# Point mutations in a minibinder against a Finegoldia glutaredoxin domain-containing protein

The starting design is a 93-residue minibinder that rests helices 1 and 4 and its N-terminal loop against a glutaredoxin domain-containing protein from Finegoldia.

Target sequence (possibly one domain of the protein): MKLKLYMSEKCPDCVDAIEILKNAGIDYEEINITDSMKNLKEFFTYRDNRKEFESIVKDNKVGVPMITDGKKIVFFEKLEDLRVFDED

Starting binder sequence: SQTMKDLFEAGFQSVVEQMLPLAKSRARARELKKELKKIVKKLRKARTEADKEEVRAELEALLEQLRGVFGDIDWFRDFADVQRFLLRRELAN

The two are predicted to dock like this:
């Protein structure tokens, strides 16, 4: 399953995440949530329904950058965070 | 870390900055920047339902002014809808 990065180019943490992922040669798709209502709705399906977002919503954060394989999600900060996708 | 208010502000700042190279809209772009700063201040201070409704109304006014600059094209309609969605989610908190 290809990884998807939910991001905005207007978010400094997302700019940093993209640099990390590209430098490591990670194969992923960029999903820009601020230039497409379709992408924003997809992102909010996760944000509204996943328990991992509970603290994000409580703290009034957006929740980007977020990486998913369609099953697991991670709020990406560093390359080690991708280990969640290697676990069963 | 990015809040909903931060993302909302960044989106408008980006669009307003895109107007700056346009000769016909330089004075207009500066005025719209002032309106953006005012809306963002009100959003960050909004506490009552009356405050929130005022911010919502001012957003619609600002979007109408931006439509006058960019026209009613697909990317602007998507941008406007994104900003409306972000504001709605922020004000529901």
């Amino acid at each position: 399953m290809k990884l998807k990065l939910y991001m905005s180019e207007k978010c400094p943490d997302c700019v940093d995440a993209i640099e990390i992922l590209k430098n490591a040669g990670i194969d992923y798709e960029e999903i820009n949530i601020t230039d497409s209502m379709k992408n924003l709705k997809e992102f909010f399906t996760y944000r509204d329904n996943r328990k991992e977002f509970e603290s994000i919503v409580k703290d009034n954060k957006v929740g980007v950058p977020m990486i998913t394989d369609g099953k697991k999600i991670v709020f990406f900060e560093k390359l080690e965070d991708l280990r969640v996708f290697d676990e069963d | 870390s990015q809040t909903m208010k931060d993302l909302f502000e960044a989106g408008f700042q980006s669009v307003v900055e895109q107007m700056l190279p346009l000769a016909k809209s330089r004075a207009r772009a500066r005025e719209l920047k002032k309106e953006l700063k005012k809306i963002v201040k009100k959003l960050r201070k909004a506490r009552t339902e009356a405050d929130k409704e005022e911010v919502r109304a001012e957003l619609e006014a600002l979007l109408e002014q931006l439509r006058g600059v960019f026209g009613d094209i697909d990317w602007f309609r998507d941008f406007a809808d994104v900003q409306r969605f972000l504001l709605r989610r922020e004000l529901a908190n």

Target residues are labelled as such throughout, and all others belong to the binder. In the N-terminal loop, Q2 pairs its backbone with that of target V62. On helix 1, M4 lies against target F44, R47 and V62, and L7 also meets target V62. On helix 4, V82 and F85 cover a largely nonpolar patch that includes target M37, L40 and F44, while R89 forms a salt bridge with target D48. All structures and binding effects here are computational estimates that await experimental testing.

1. The first design carries V82->K, replacing a helix 4 valine that contacts target T34, M37 and L40. It ranks far lower than the starting design, which remains the baseline. No reliable binding pose emerges. A likely reason is the cost of burying a charged amine against a mostly nonpolar surface.

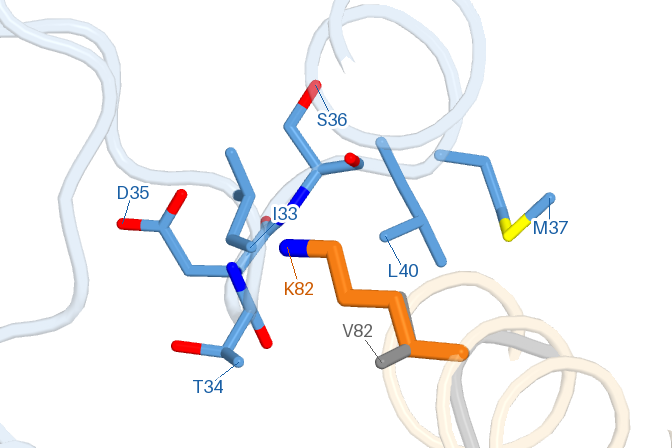
V82->K, laid onto the earlier pose, with the old side chain gray, the new one orange and target residues, including T34, M37 and L40, blue. Throughout, dashed lines are the polar contacts of just the one model drawn; the text counts only contacts that most of the models share.

2. V15->Q changes a helix 1 residue that has no consistent contact with the target. The modelled interface improves, and this design becomes the baseline. Q15 hydrogen-bonds to the backbone of target T34 and lies against target M37. The pose shifts, bringing M4 onto target N60 and K61 and taking V82 off target T34. Glutamine probably helps by combining longer reach with an amide that can satisfy exposed backbone.

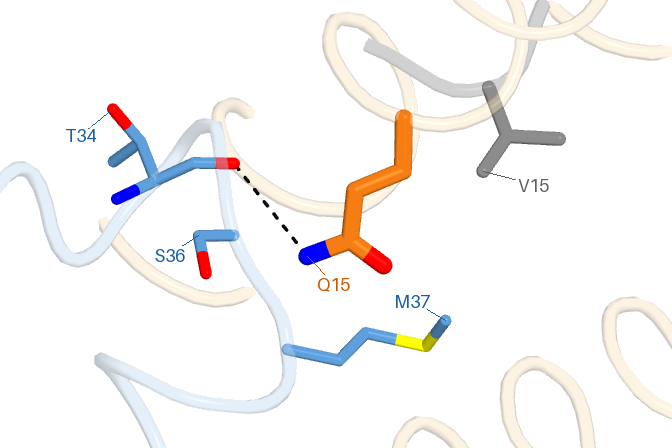
V15->Q near target T34, S36 and M37, with the old binder laid onto the new pose.

3. S14->Y replaces a helix 1 serine that now hydrogen-bonds to target D35. Predicted binding is reduced, so S14 stays. Y14 rests on target D35 without that bond, Q18 loses its hold on the same residue, and the Q15 backbone contact moves from target T34 to D35. The ring may be too bulky for this close polar network.

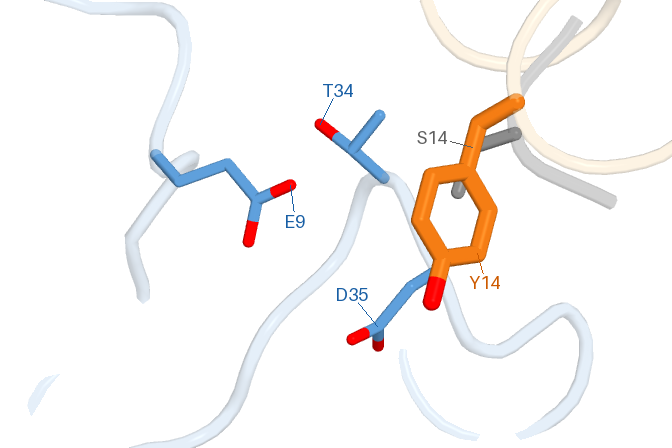
S14->Y beside target E9, T34 and D35.

4. L7->A shortens a helix 1 leucine that sits against target I33 and V62. The design underperforms the baseline by a wide margin in silico and is set aside. The binder can no longer be placed on the target with confidence, which suggests that leucine provides a hydrophobic anchor that a methyl group cannot replace.

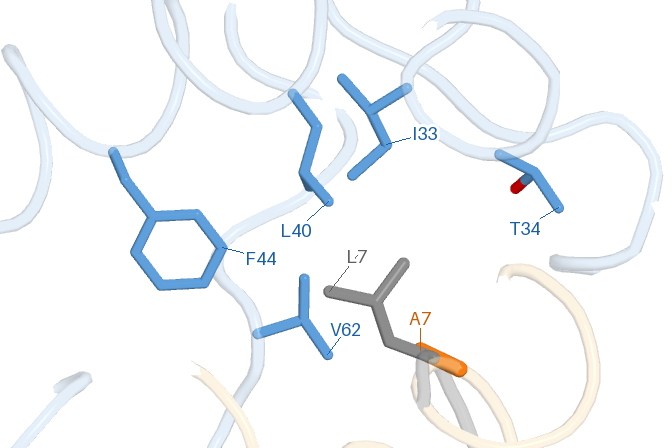
L7->A among target I33, T34, L40, F44 and V62.

5. Q18->M alters a helix 1 glutamine that touches target D35 and hydrogen-bonds to its backbone. The mutation is predicted to diminish binding and is not kept. M18 still touches target D35, but its thioether cannot donate a hydrogen bond. Because the two side chains are similar in length, the missing bond is the likely cause.

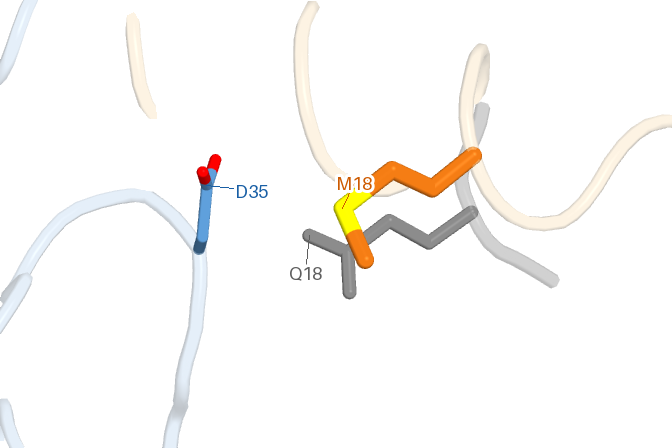
Q18->M next to target D35.

6. G11->V adds a side chain on helix 1, where glycine only grazes target T34. Predicted binding is greatly improved, and V11 joins Q15 in the baseline. V11 contacts target L40, and L7 now also reaches target L40 and F44. Valine plausibly fills a gap and extends the hydrophobic center of the interface. Replacing a flexible glycine may also steady the helix.

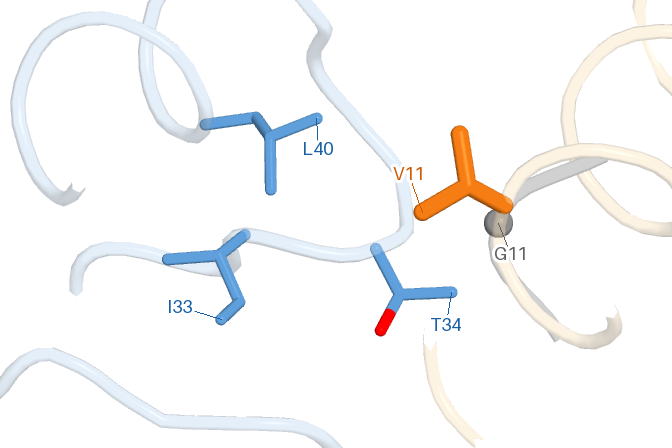
G11->V with target I33, T34 and L40.

7. V82->Y and E90->H are made together on helix 4, where V82 contacts target M37 and E90 hydrogen-bonds to target N60. The design ranks lower, and neither mutation is retained. Y82 spreads over target M37, L40 and K41, and H90 still bonds to target N60. However, D78 and F79 lose target M37, and L86 loses target L40. The tyrosine may crowd out its neighbors, although the two mutations' effects cannot be separated.

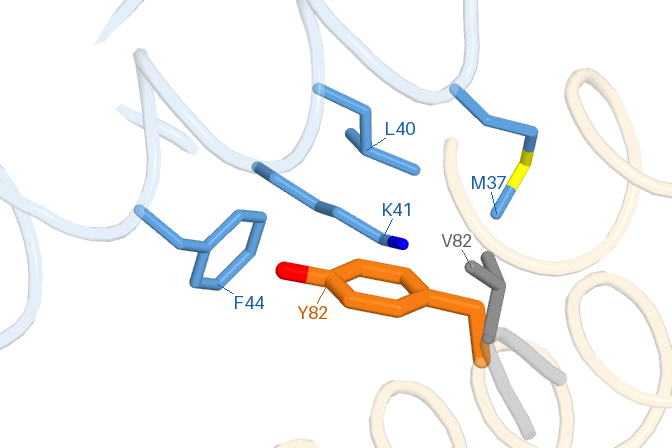
V82->Y against target M37, L40, K41 and F44.

8. F85->S removes a helix 4 ring that lies on target F44. Predicted binding is essentially unchanged, and the baseline keeps F85. S85 makes no lasting contact, L7 loses target L40 and F44, and R89 approaches the like-charged target R47. These changes do not explain the neutral result, but the ring appears dispensable in this setting.

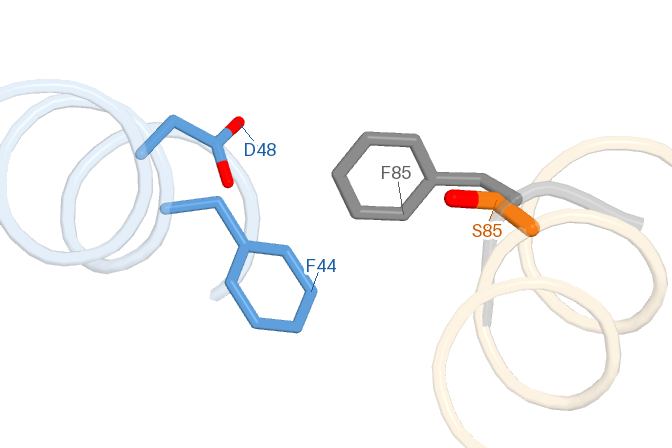
F85->S near target F44 and D48.

9. T3->F enlarges an N-terminal loop residue that only brushes target N60, K61 and V62. The modelled interface deteriorates sharply, so T3 is retained. F3 contacts target S8, K10, C11, V62 and V64, but Q2 loses target S8 and C11, and S1 loses its backbone hydrogen bond to target D13. The ring seems to gain its place by displacing the preceding residues, perhaps straining the loop.

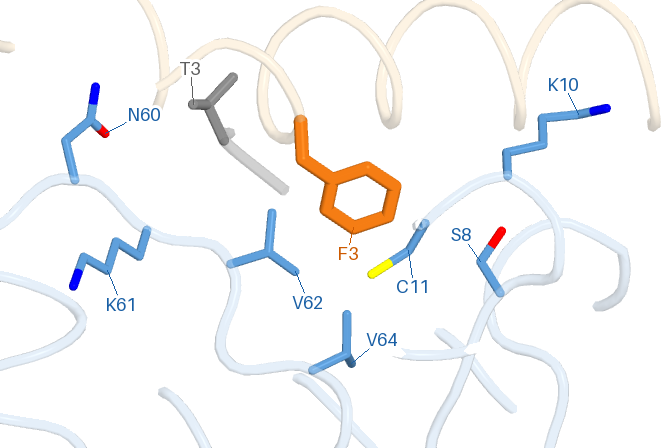
T3->F with target S8, K10, C11, N60, K61, V62 and V64.

10. L7->I substitutes an isomer for the leucine that now spans target I33, L40, F44 and V62. This design underperforms in silico, leaving the baseline as it is. I7 reaches only target I33 and V62, while M4 loses target V62 and Q2 loses its bond to target S8. Together with the alanine result, this suggests that the site needs leucine's shape, with its branch farther from the backbone.

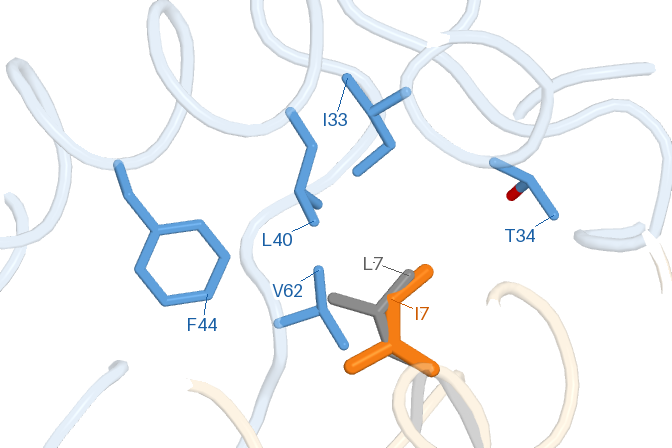
L7->I among target I33, T34, L40, F44 and V62.

11. A10->S and Q15->D are combined on helix 1. A10 lightly touches target K10 and T34, while Q15 bonds to the backbone of target D35 and contacts target M37. Predicted binding is greatly reduced, and both mutations are dropped. S10 only skims target K10, and D15 trades the glutamine's contacts for a salt bridge with that lysine. L7 leaves target I33 and L40. The new charge pair may pull the helix out of position, though a contribution from S10 cannot be excluded.

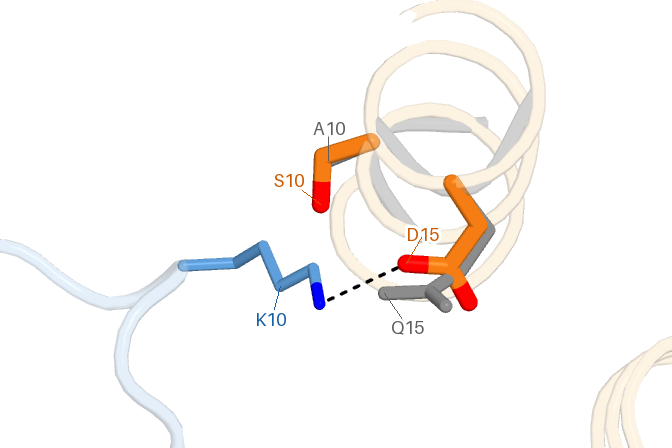
Q15->D and A10->S near target K10, with the old binder laid onto the new pose.

12. S14->Y is paired with D78->M. S14 contacts target T34 and hydrogen-bonds to target D35, while D78, on helix 4, touches target M37 and forms a salt bridge with target K41. The pair ranks far lower than the baseline and is not adopted. Y14 lies on target T34 and D35, and M78 on target M37, but the hydrogen bond and salt bridge are gone, and V11 loses target L40. Design 3 suggests that tyrosine accounts for some of the decline; methionine's share is unknown.

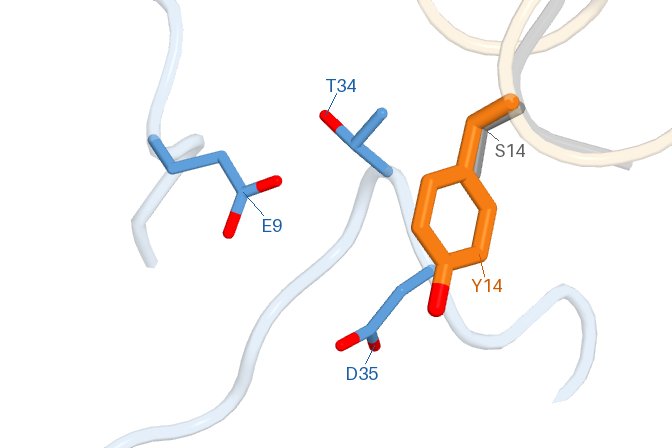
S14->Y alongside target E9, T34 and D35.

13. Q15->R puts a longer, positively charged residue in place of the glutamine that engages target M37 and the backbone of target D35. The modelled interface deteriorates, and Q15 remains. R15 hydrogen-bonds to the backbone of target T34 and D35 but no longer contacts target M37, and L7 again leaves target I33 and L40. Accommodating arginine probably unseats the hydrophobic face of helix 1.

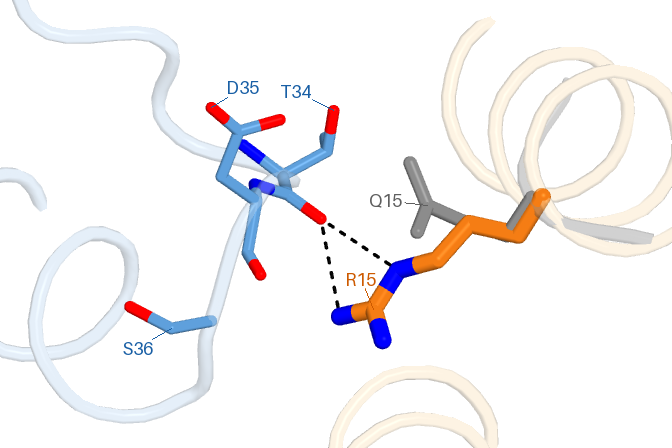
Q15->R near target T34, D35 and S36, with the old binder laid onto the new pose.

14. D78->W replaces the aspartate that contacts target M37 and pairs with target K41. The design ranks about level with the baseline, which keeps D78. W78 lies against target M37 and K38, and F85 gains contact with target K41. The added packing may offset the lost salt bridge.

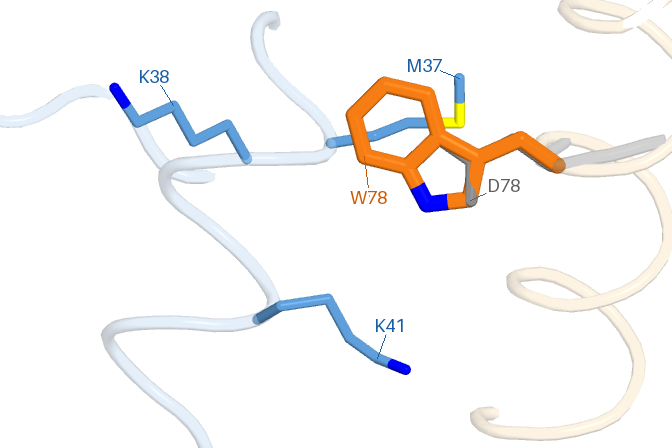
D78->W with target M37, K38 and K41.

15. R89->E and E90->Q alter the end of helix 4. R89 rests on target F44 and pairs with target D48, and E90 hydrogen-bonds to target N60. Together they are predicted to diminish binding greatly, and neither is carried forward. E89 forms a salt bridge with target R47 but sits near the negative target D48 and leaves target F44, while Q90 has no stable contact. Repulsion and lost packing at position 89 are plausible causes, although no design isolates that mutation.

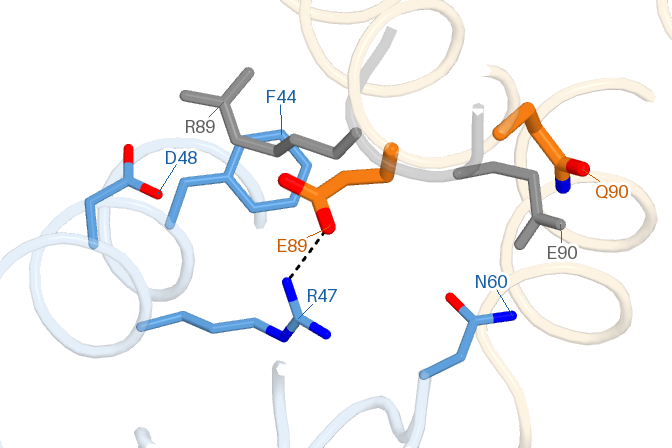
R89->E and E90->Q with target F44, R47, D48 and N60.

16. A10->L enlarges the helix 1 alanine that makes marginal contact with target K10 and T34. The design performs much like the baseline in silico, and A10 stays. L10 packs against both residues, while S14 exchanges its packing on target T34 for a hydrogen bond to that residue's backbone. Extra nonpolar surface probably earns little beside these polar side chains.

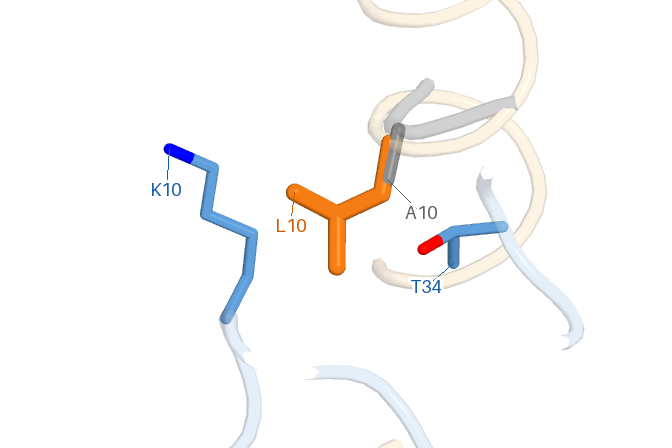
A10->L beside target K10 and T34.

17. Q2->F is combined with E90->A. Q2 hydrogen-bonds to target S8, contacts target C11 and V62, and pairs with the latter's backbone; E90 hydrogen-bonds to target N60. The design outperforms the baseline in silico and replaces it. F2 preserves the backbone pairing and settles against target S8, K10, C11, V62 and V64, whereas A90 hardly reaches target N60. F3 meets the same patch in design 9, so position 2 may present the ring with less strain on the loop. Neither mutation is tested alone, however, and the gain belongs to the pair.

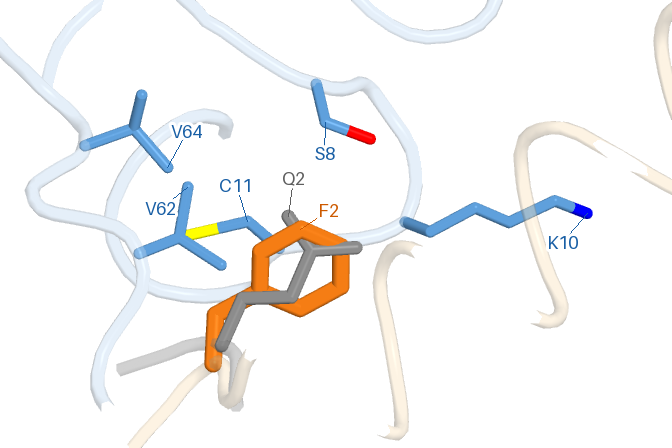
Q2->F among target S8, K10, C11, V62 and V64.

Design 17 is the best overall. It carries Q2->F, G11->V, V15->Q and E90->A, ranks far higher than the starting design, and has a confidently predicted interface.

Final binder sequence: SFTMKDLFEAVFQSQVEQMLPLAKSRARARELKKELKKIVKKLRKARTEADKEEVRAELEALLEQLRGVFGDIDWFRDFADVQRFLLRRALAN

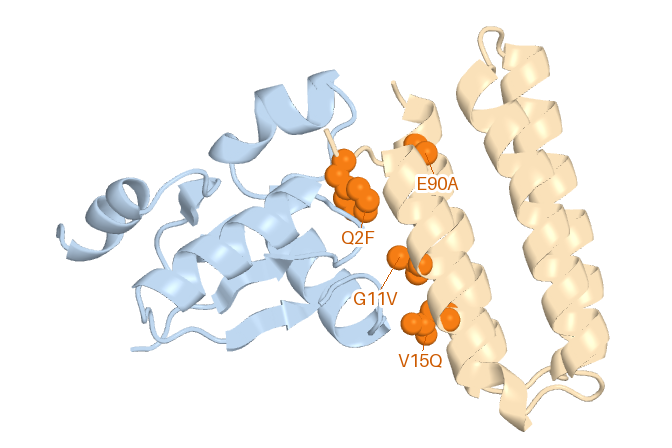
The whole final complex, with the target pale blue, the binder pale orange and the side chains that differ from the start as orange spheres.

Against this target, the predictions favor a closely fitted hydrophobic center. Leucine at position 7 spans target I33, L40, F44 and V62, supported by M4, and valine at position 11 reaches target L40. A compact nonpolar residue at position 82 suits target M37. Beside this center, the target loop at T34 and D35 is best met by neutral hydrogen-bonding side chains: serine at position 14 and glutamine at positions 15 and 18. On the less certain evidence of paired mutations, the predictions also favor arginine at position 89, facing target F44 and D48, and phenylalanine at position 2, near target C11, together with alanine at position 90. Positions 10, 78 and 85 each tolerate the single substitution tested.

The predictions disfavor shortening or reshaping L7, burying a charge at position 82, and placing an aromatic ring at position 3 or 14. They also argue against a charged residue at position 15, loss of the amide at position 18 and, more tentatively, a bulky ring at position 82 or an acid beside target D48. New contacts appear most useful when they leave L7 and V11 seated and the neighboring hydrogen bonds to the target backbone in place.